Engineer: The target is the DUF4376 domain-containing protein from Chitiniphilus shinanonensis.

Target sequence: MYRTTLSPDLIDRLDLDGAVTTIPRGHGLWGEYQAWLDEGNTPIPSPATGNPSPRQQLTTTIATTRYQRETAGTTIELAGATVPVLTEREAIAVLTSAIVAGESLGNWPTGWKFADNVFRPVTPDDLRAAALACHAHVQAAFAWEAGELARLAATPDESLDRFEIGNAQS

Starting minibinder: DDDDDQKKRFKEFIEILILIFSLFKRWLEHDPEYGGDEEFLEKMLELFEEFIEKLKKVKNNDEFKEAYEEFQEKYEEIVELAQ

Computed backbone of the complex, before any changes:
């Protein structure tokens, strides 16, 4: 009926329909678990680390895939060429700092090192375009994650073993 | 016309910052490294929301500089309290 998790403060209830309900200590449902233990029952142990539920596993994989998409980089058009732009969080922060400094102090950079490690001349408009491209790219990654989580939430437990995370499409 | 161009560029700058700082706020909401300290996360999210709302009201570079310096000071205070 019950299975341990990685946390001593969480227990998974395994229902007959294949549903898994994660119950935190202090929740009203924990009392039912405690009564079940008091009857001399033992939860299914997880080997060494505990096993996350299928929903938890899919949720984690969706989040990891979103992070990979988020940080994969994007492109802008610069002087008629398609130029790669870093979309990692630190790179976006550095780009934003350069734009703030340019606008506040007038010290705009005239060159910028792009994702291919090539320095190119840039204008303030080019840096703004790069920031907008980064934002659009990251927003698309989070929109993809939200869509996948909505699809997962609509999937019954008995169908989870056939749930396929959307790959590079959409 | 030149004055209108400068106002347009400042407005575009502010709009870009609102978008980027809204993105930073989303990263804070999603970042598992902050998940264990609810008070720190709440303070940071409130700070970012306050800054975004101030950005919607600033009209010129001097007002922006003041809002940004205030944001940086509060950010540093929250980080120091977490140490």
């Amino acid at each position: 009926m019950y299975r341990t998790t990685l946390s001593p403060d969480l227990i998974d209830r395994l229902d007959l329909d294949g549903a898994v309900t994660t119950i935190p200590r202090g929740h009203g449902l924990w009392g039912e678990y405690q009564a079940w233990l008091d009857e001399g029952n033992t939860p299914i142990p997880s080997p060494a680390t505990g096993n996350p539920s299928p929903r938890q596993q899919l949720t984690t994989t969706i989040a990891t895939t979103r992070y990979q998409r988020e940080t994969a980089g994007t492109t802008i058009e610069l002087a008629g060429a398609t130029v790669p732009v870093l979309t990692e969080r630190e790179a976006i922060a550095v780009l934003t700092s350069a734009i703030v400094a340019g606008e506040s102090l007038g010290n705009w950079p005239t060159g910028w090192k792009f994702a291919d490690n090539v320095f190119r001349p840039v204008t303030p408009d080019d840096l703004r375009a790069a920031a907008l491209a980064c934002h659009a790219h990251v927003q698309a990654a989070f929109a993809w994650e939200a869509g996948e989580l909505a699809r997962l939430a609509a999937t019954p437990d008995e169908s989870l073993d056939r749930f396929e995370i959307g790959n590079a499409q959409s | 016309d030149d004055d209108d161009d400068q106002k347009k560029r400042f407005k575009e700058f502010i709009e870009i910052l609102i978008l980027i700082f809204s993105l930073f706020k989303r990263w804070l909401e999603h970042d598992p490294e902050y998940g264990g300290d609810e008070e720190f996360l709440e303070k940071m999210l409130e700070l970012f929301e306050e800054f975004i709302e101030k950005l919607k009201k600033v009209k010129n570079n001097d007002e922006f500089k003041e809002a940004y310096e205030e944001f940086q000071e509060k950010y540093e205070e929250i980080v120091e309290l977490a140490q």

All structures and binding outcomes here are computed, not measured.

Consider F10R+I20N+R26W. Binder F10 grazes target E103, I20 rests on target I92 and T96, and R26 hydrogen-bonds to target Q139 and lies against F142. Does this raise, lower or preserve binding?

Analyst: It lowers predicted binding sharply, leaving no reliable pose. A polar asparagine may suit the greasy surface around target I92 poorly, though any of the substitutions could be responsible.

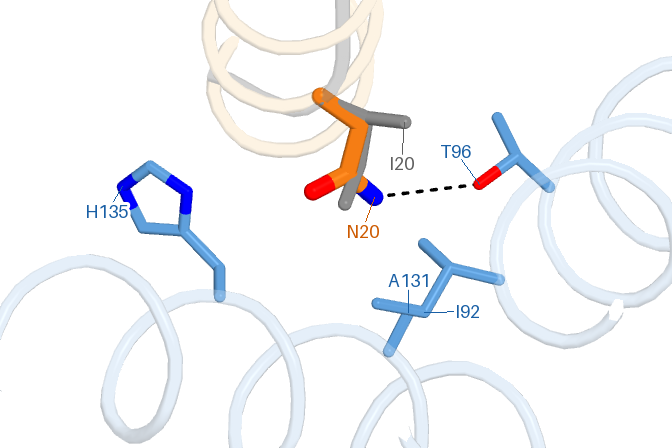
I20N near target I92, T96, A131 and H135, with the old side chain gray, the new one orange and target residues blue. Here and below, any dashes link polar atoms that lie close in one sampled model; the text goes by what most predictions agree on, which may be fewer bonds.

Engineer: Before I order L19G+L23F, does it hurt binding? Both leucines touch target H135, and L23 also meets V138.

Analyst: Yes, predicted binding suffers badly, with no trustworthy placement. Glycine removes a side chain and can loosen a helix, while phenylalanine may be too bulky here.

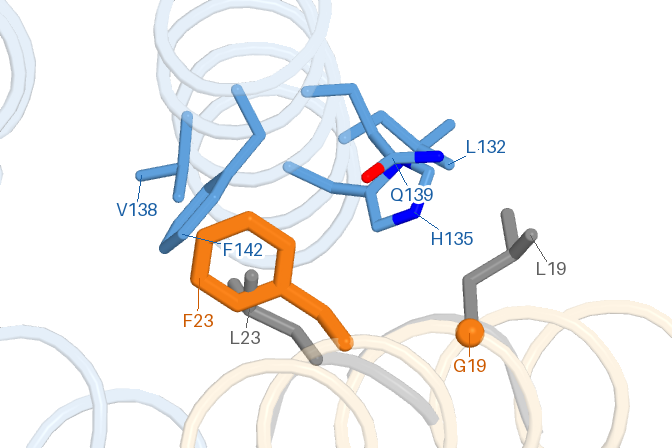
L19G+L23F laid onto the earlier pose, near target H135 and V138.

Engineer: Characterise I20L+W27F. Binder I20 touches target I92 and T96; W27 lies against target E70, R89, I92 and F142, hydrogen-bonding to E70.

Analyst: Improved predicted binding, making this the current lead. L20 sits on target T96 and A131. F27 trades the E70 hydrogen bond and F142 contact for V138 and a backbone hydrogen bond to R89. Binder L23 also gains target I92, and F24 gains T96. The hydrophobic face probably seats better, though neither substitution can claim that alone.

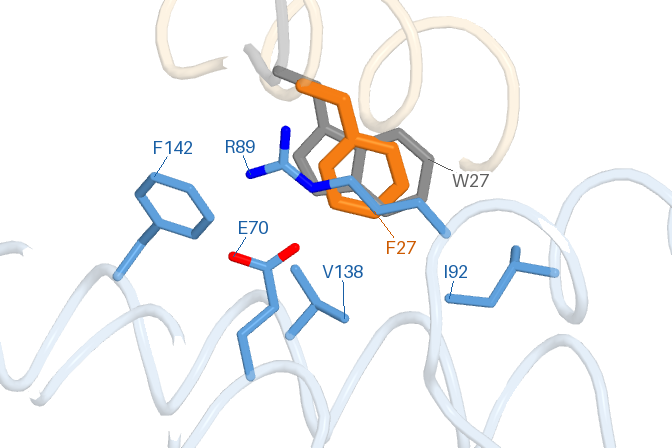
W27F among target E70, R89, I92, V138 and F142.

Engineer: Consider F24I+F27V+P32D. Binder F24 covers target I92, A93 and T96, F27 sits between target R89 and V138, and P32 touches target Y67. Which way does binding move?

Analyst: Steeply down in the prediction, with no dependable pose. Smaller, beta-branched residues probably cannot fill the space the rings occupied, and replacing proline may alter the loop.

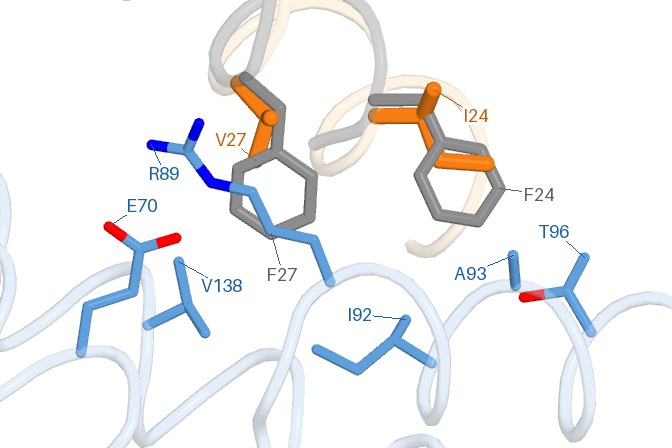
F24I+F27V near target R89, I92, A93, T96 and V138.

Engineer: Would L20Y+R26G+F27W hurt? Binder L20 touches target T96 and A131, R26 holds target Q139 and F142, and F27 meets target E70, R89, I92 and V138.

Analyst: Yes, modelled binding suffers greatly, and the binder shifts. Y20 leaves target A131 for I92 and A93, W27 regains the E70 hydrogen bond, and binder G26 makes no lasting contact. The larger rings may push the helix out of place.

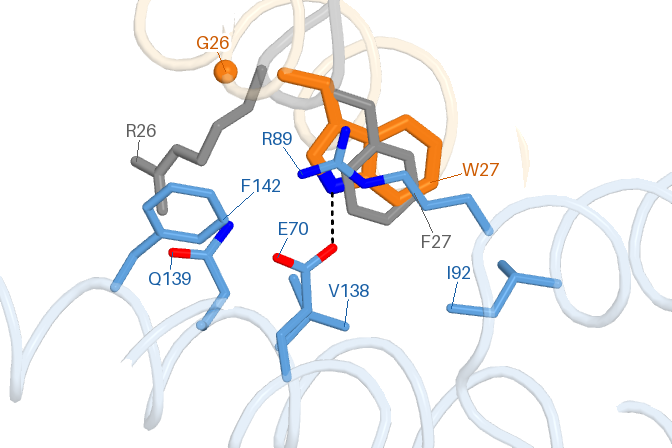
R26G+F27W near target E70, R89, Q139 and F142.

Engineer: Characterise L17M+L23M+N61T. Binder L17 touches target V100, L23 meets target I92, H135 and V138, and N61 brushes target E103 and S104.

Analyst: Improved predicted binding, so this becomes the current lead. M17 moves to target I99, while M23 and T61 keep their predecessors' partners. Binder F21 gains target T96, although K65 loses its hydrogen bond to the target S104 backbone. Flexible methionines may fit the surface more closely.

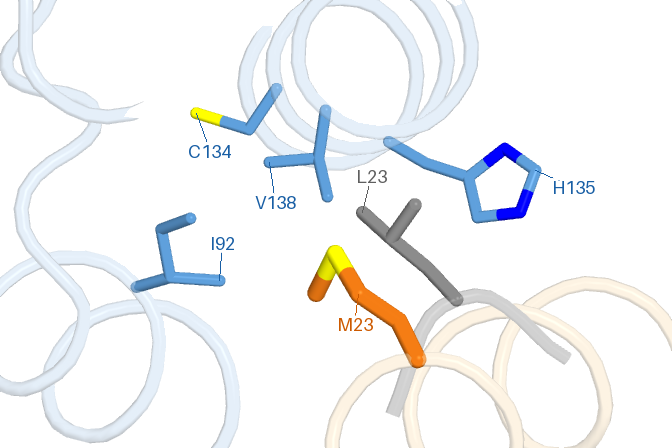
L23M beside target I92, C134, H135 and V138.

Engineer: Consider M17I+D31F+F64Y. Binder M17 touches target I99, D31 skims target R89, and F64 rests on target V100. Is binding raised, lowered or preserved?

Analyst: Greatly lowered in the prediction, without a credible pose. Branching at 17 or a hydroxyl at 64 might disturb packing around target I99 and V100, but the cause is unresolved.

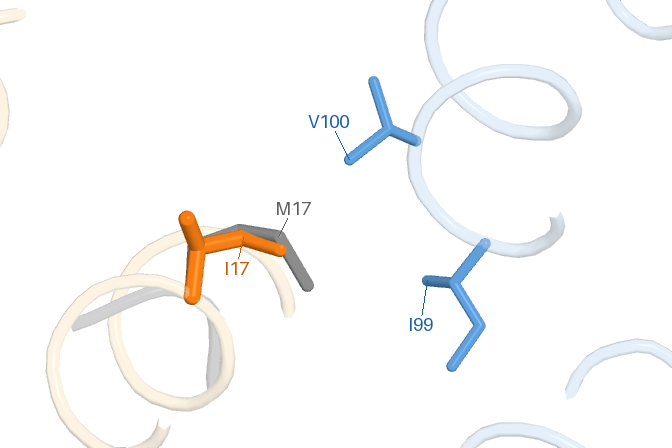
M17I laid onto the earlier pose, beside target I99 and V100.

Engineer: Before I order M17L+Y34Q+K59E, is there a cost? Binder M17 contacts target I99, Y34 leans on target R25, and K59 has no regular partner.

Analyst: No, it is predicted to be essentially neutral, and the current lead stays. L17 returns to target V100, binder K65 recovers its hydrogen bond, and neither new polar residue holds the target. Leucine and methionine both seem acceptable at 17.

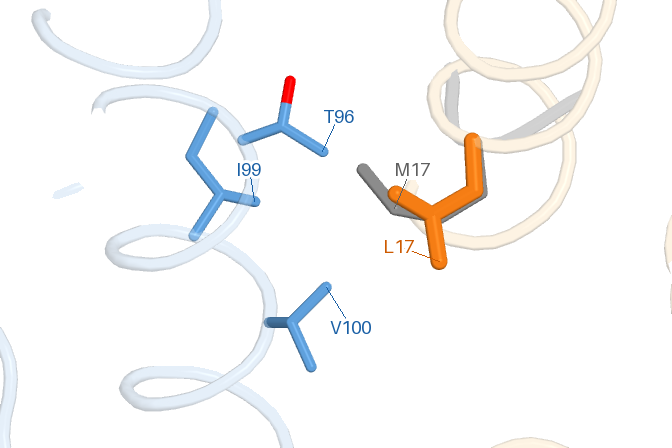
M17L near target T96, I99 and V100.

Engineer: Characterise H30D+Y34Q. Binder H30 touches target F142 and hydrogen-bonds to R89 and the backbone of G26 and H27; Y34 touches target R25.

Analyst: Essentially unchanged predicted binding. D30 forms salt bridges with target R66 and R89 but also approaches E70 and E145, so attraction and repulsion may cancel. Binder Q34 again finds no stable partner.

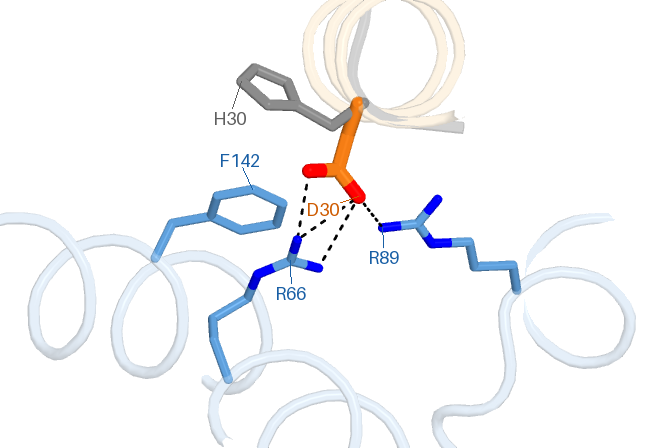
H30D near target R66, R89 and F142, with the old binder laid onto the new pose.

Engineer: Consider F13L+Y34F+Y68R. Binder F13 touches target I99 and E103, Y34 meets target R25, and Y68 covers target V100. What happens to binding?

Analyst: It is predicted to fall sharply. L13 keeps only target E103, while binder F34 and R68 disengage and F27 loses target I92. Stripping aromatic cover from target I99 and V100 is a plausible cause.

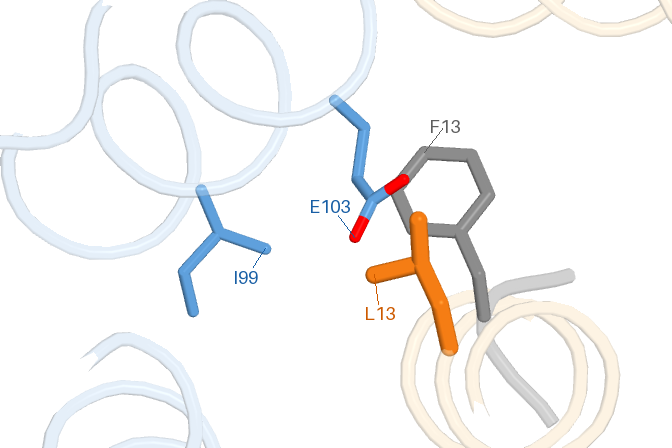
F13L beside target I99 and E103.

Engineer: Does E29L+Y34Q+E38A do harm? Binder E29 makes a backbone hydrogen bond with target G26, Y34 touches target R25, and E38 forms a salt bridge with that arginine.

Analyst: No, predicted binding is about level, although the pose moves. L29 meets target T21 and T22, binder Q34 grazes target L6, and A38 settles against target D9, L10 and P24. These contacts may compensate for those lost.

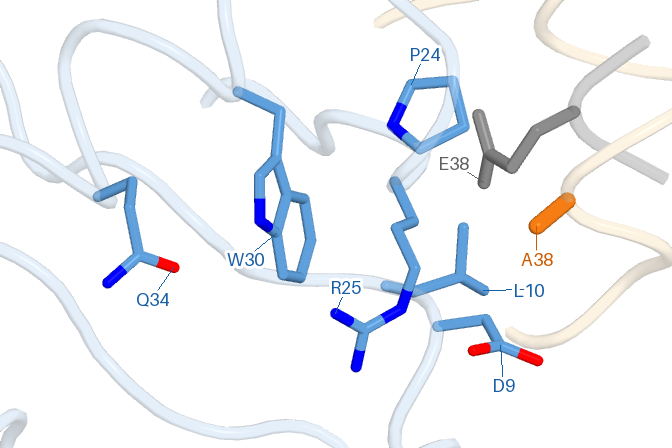
E38A near target D9, L10, P24 and R25.

Engineer: Characterise L20V+F27W. Binder L20 spans target T96 and A131; F27 lies against target E70, R89, I92 and V138.

Analyst: Impaired predicted binding. V20 no longer reaches target A131, and binder F24 loses target I92. W27 hydrogen-bonds to target E70, which apparently cannot make up for looser packing elsewhere.

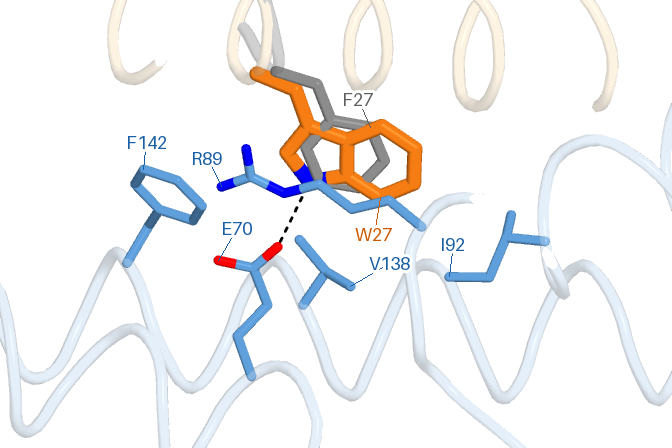
F27W near target E70, R89, I92 and F142, with the old binder laid onto the new pose.

Engineer: Consider L20E+R26Q+F27L. Binder L20 and F27 have those same partners, and R26 rests on target F142. Does binding rise, fall or hold?

Analyst: It falls in the prediction. E20 hydrogen-bonds to target T96 and Q26 to target Q139, but L27 loses target I92 and V138. Burying a charge and shrinking a hydrophobic side chain probably cost more than those bonds return.

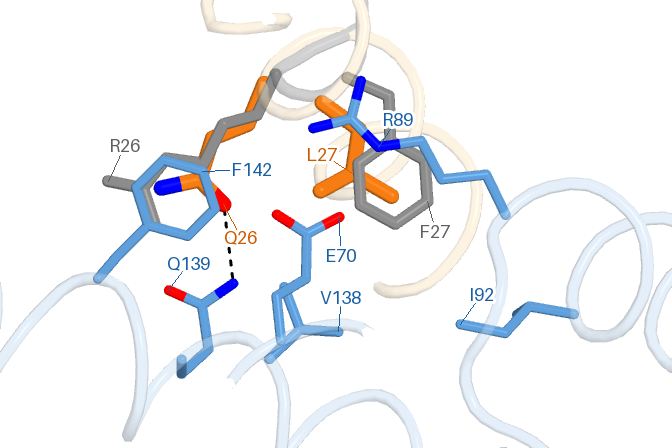
R26Q+F27L near target I92, V138, Q139 and F142.

Engineer: Before I order L20F+F27Q+K65G, will it hurt? Binder L20 sits on target T96 and A131, F27 bridges target I92 and V138, and K65 touches target S104.

Analyst: Yes, predicted binding suffers severely. F20 adds target I92 and H135, yet binder I16 loses target L132, perhaps through crowding. Q27 hydrogen-bonds to target E70 but leaves I92, and G65 loses contact and may weaken its helix.

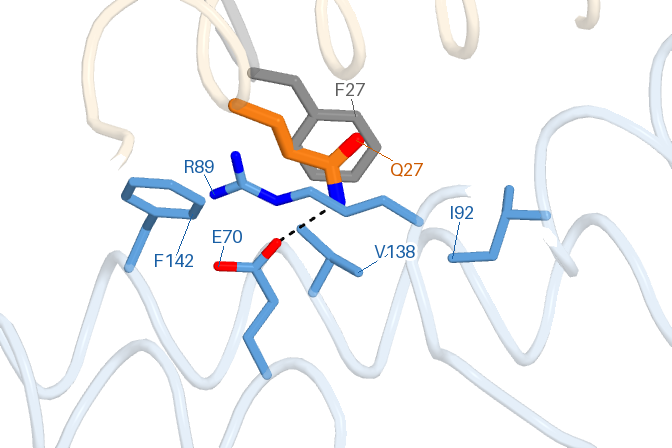
F27Q among target E70, R89, I92 and V138.

Engineer: Characterise F13N+G36A. Binder F13 touches target I99 and E103; G36 has no consistent partner.

Analyst: Roughly unchanged predicted binding. N13 hydrogen-bonds to target E103 and R128 and touches W108, while A36 stays unengaged. Polar contacts apparently can replace this ring, which makes Y68R a stronger, though unproven, suspect in the F13L mutant.

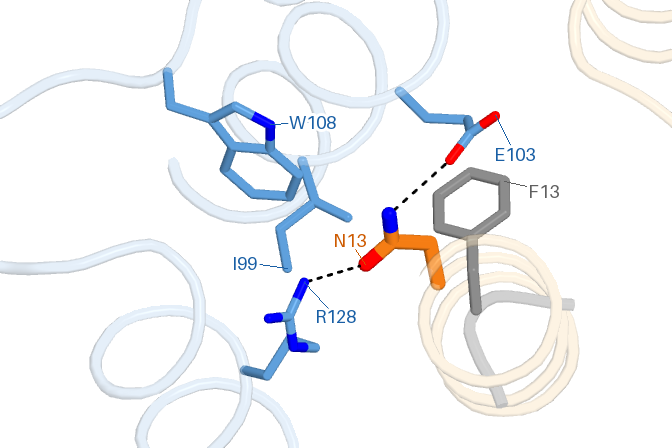
F13N near target I99, E103, W108 and R128.

Engineer: Which design is best overall?

Analyst: The current lead, carrying L17M+I20L+L23M+W27F+N61T. Its modelled interface is confident, and its predicted binding is far better than the starting design's.

Final sequence: DDDDDQKKRFKEFIEIMILLFSMFKRFLEHDPEYGGDEEFLEKMLELFEEFIEKLKKVKNTDEFKEAYEEFQEKYEEIVELAQ

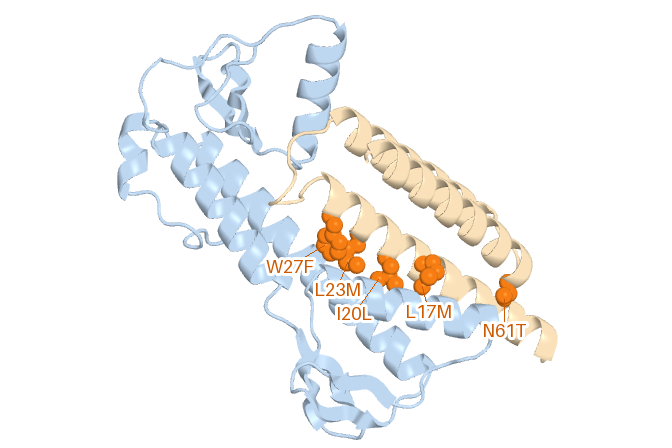
The final complex, with the target pale blue, the binder pale orange and substituted side chains as orange spheres.

Engineer: What does this target want from a binder?

Analyst: The predictions favor a hydrophobic helix face against target I92, T96, A131, H135 and V138. On the binder, that means leucine at 19 and 20, methionine or leucine at 23, and phenylalanine at 24 and 27. Methionine or leucine at 17, with F64 and Y68, covers target I99 and V100. Binder positions 13, 29, 30, 34 and 38 appear more forgiving.

The predictions disfavor polar, smaller or aromatic residues at 20, non-aromatic residues at 27, and glycine at helical contact positions. Extra hydrogen bonds do not appear to repay lost central packing. Every mutant combines substitutions, so these individual preferences remain inferences.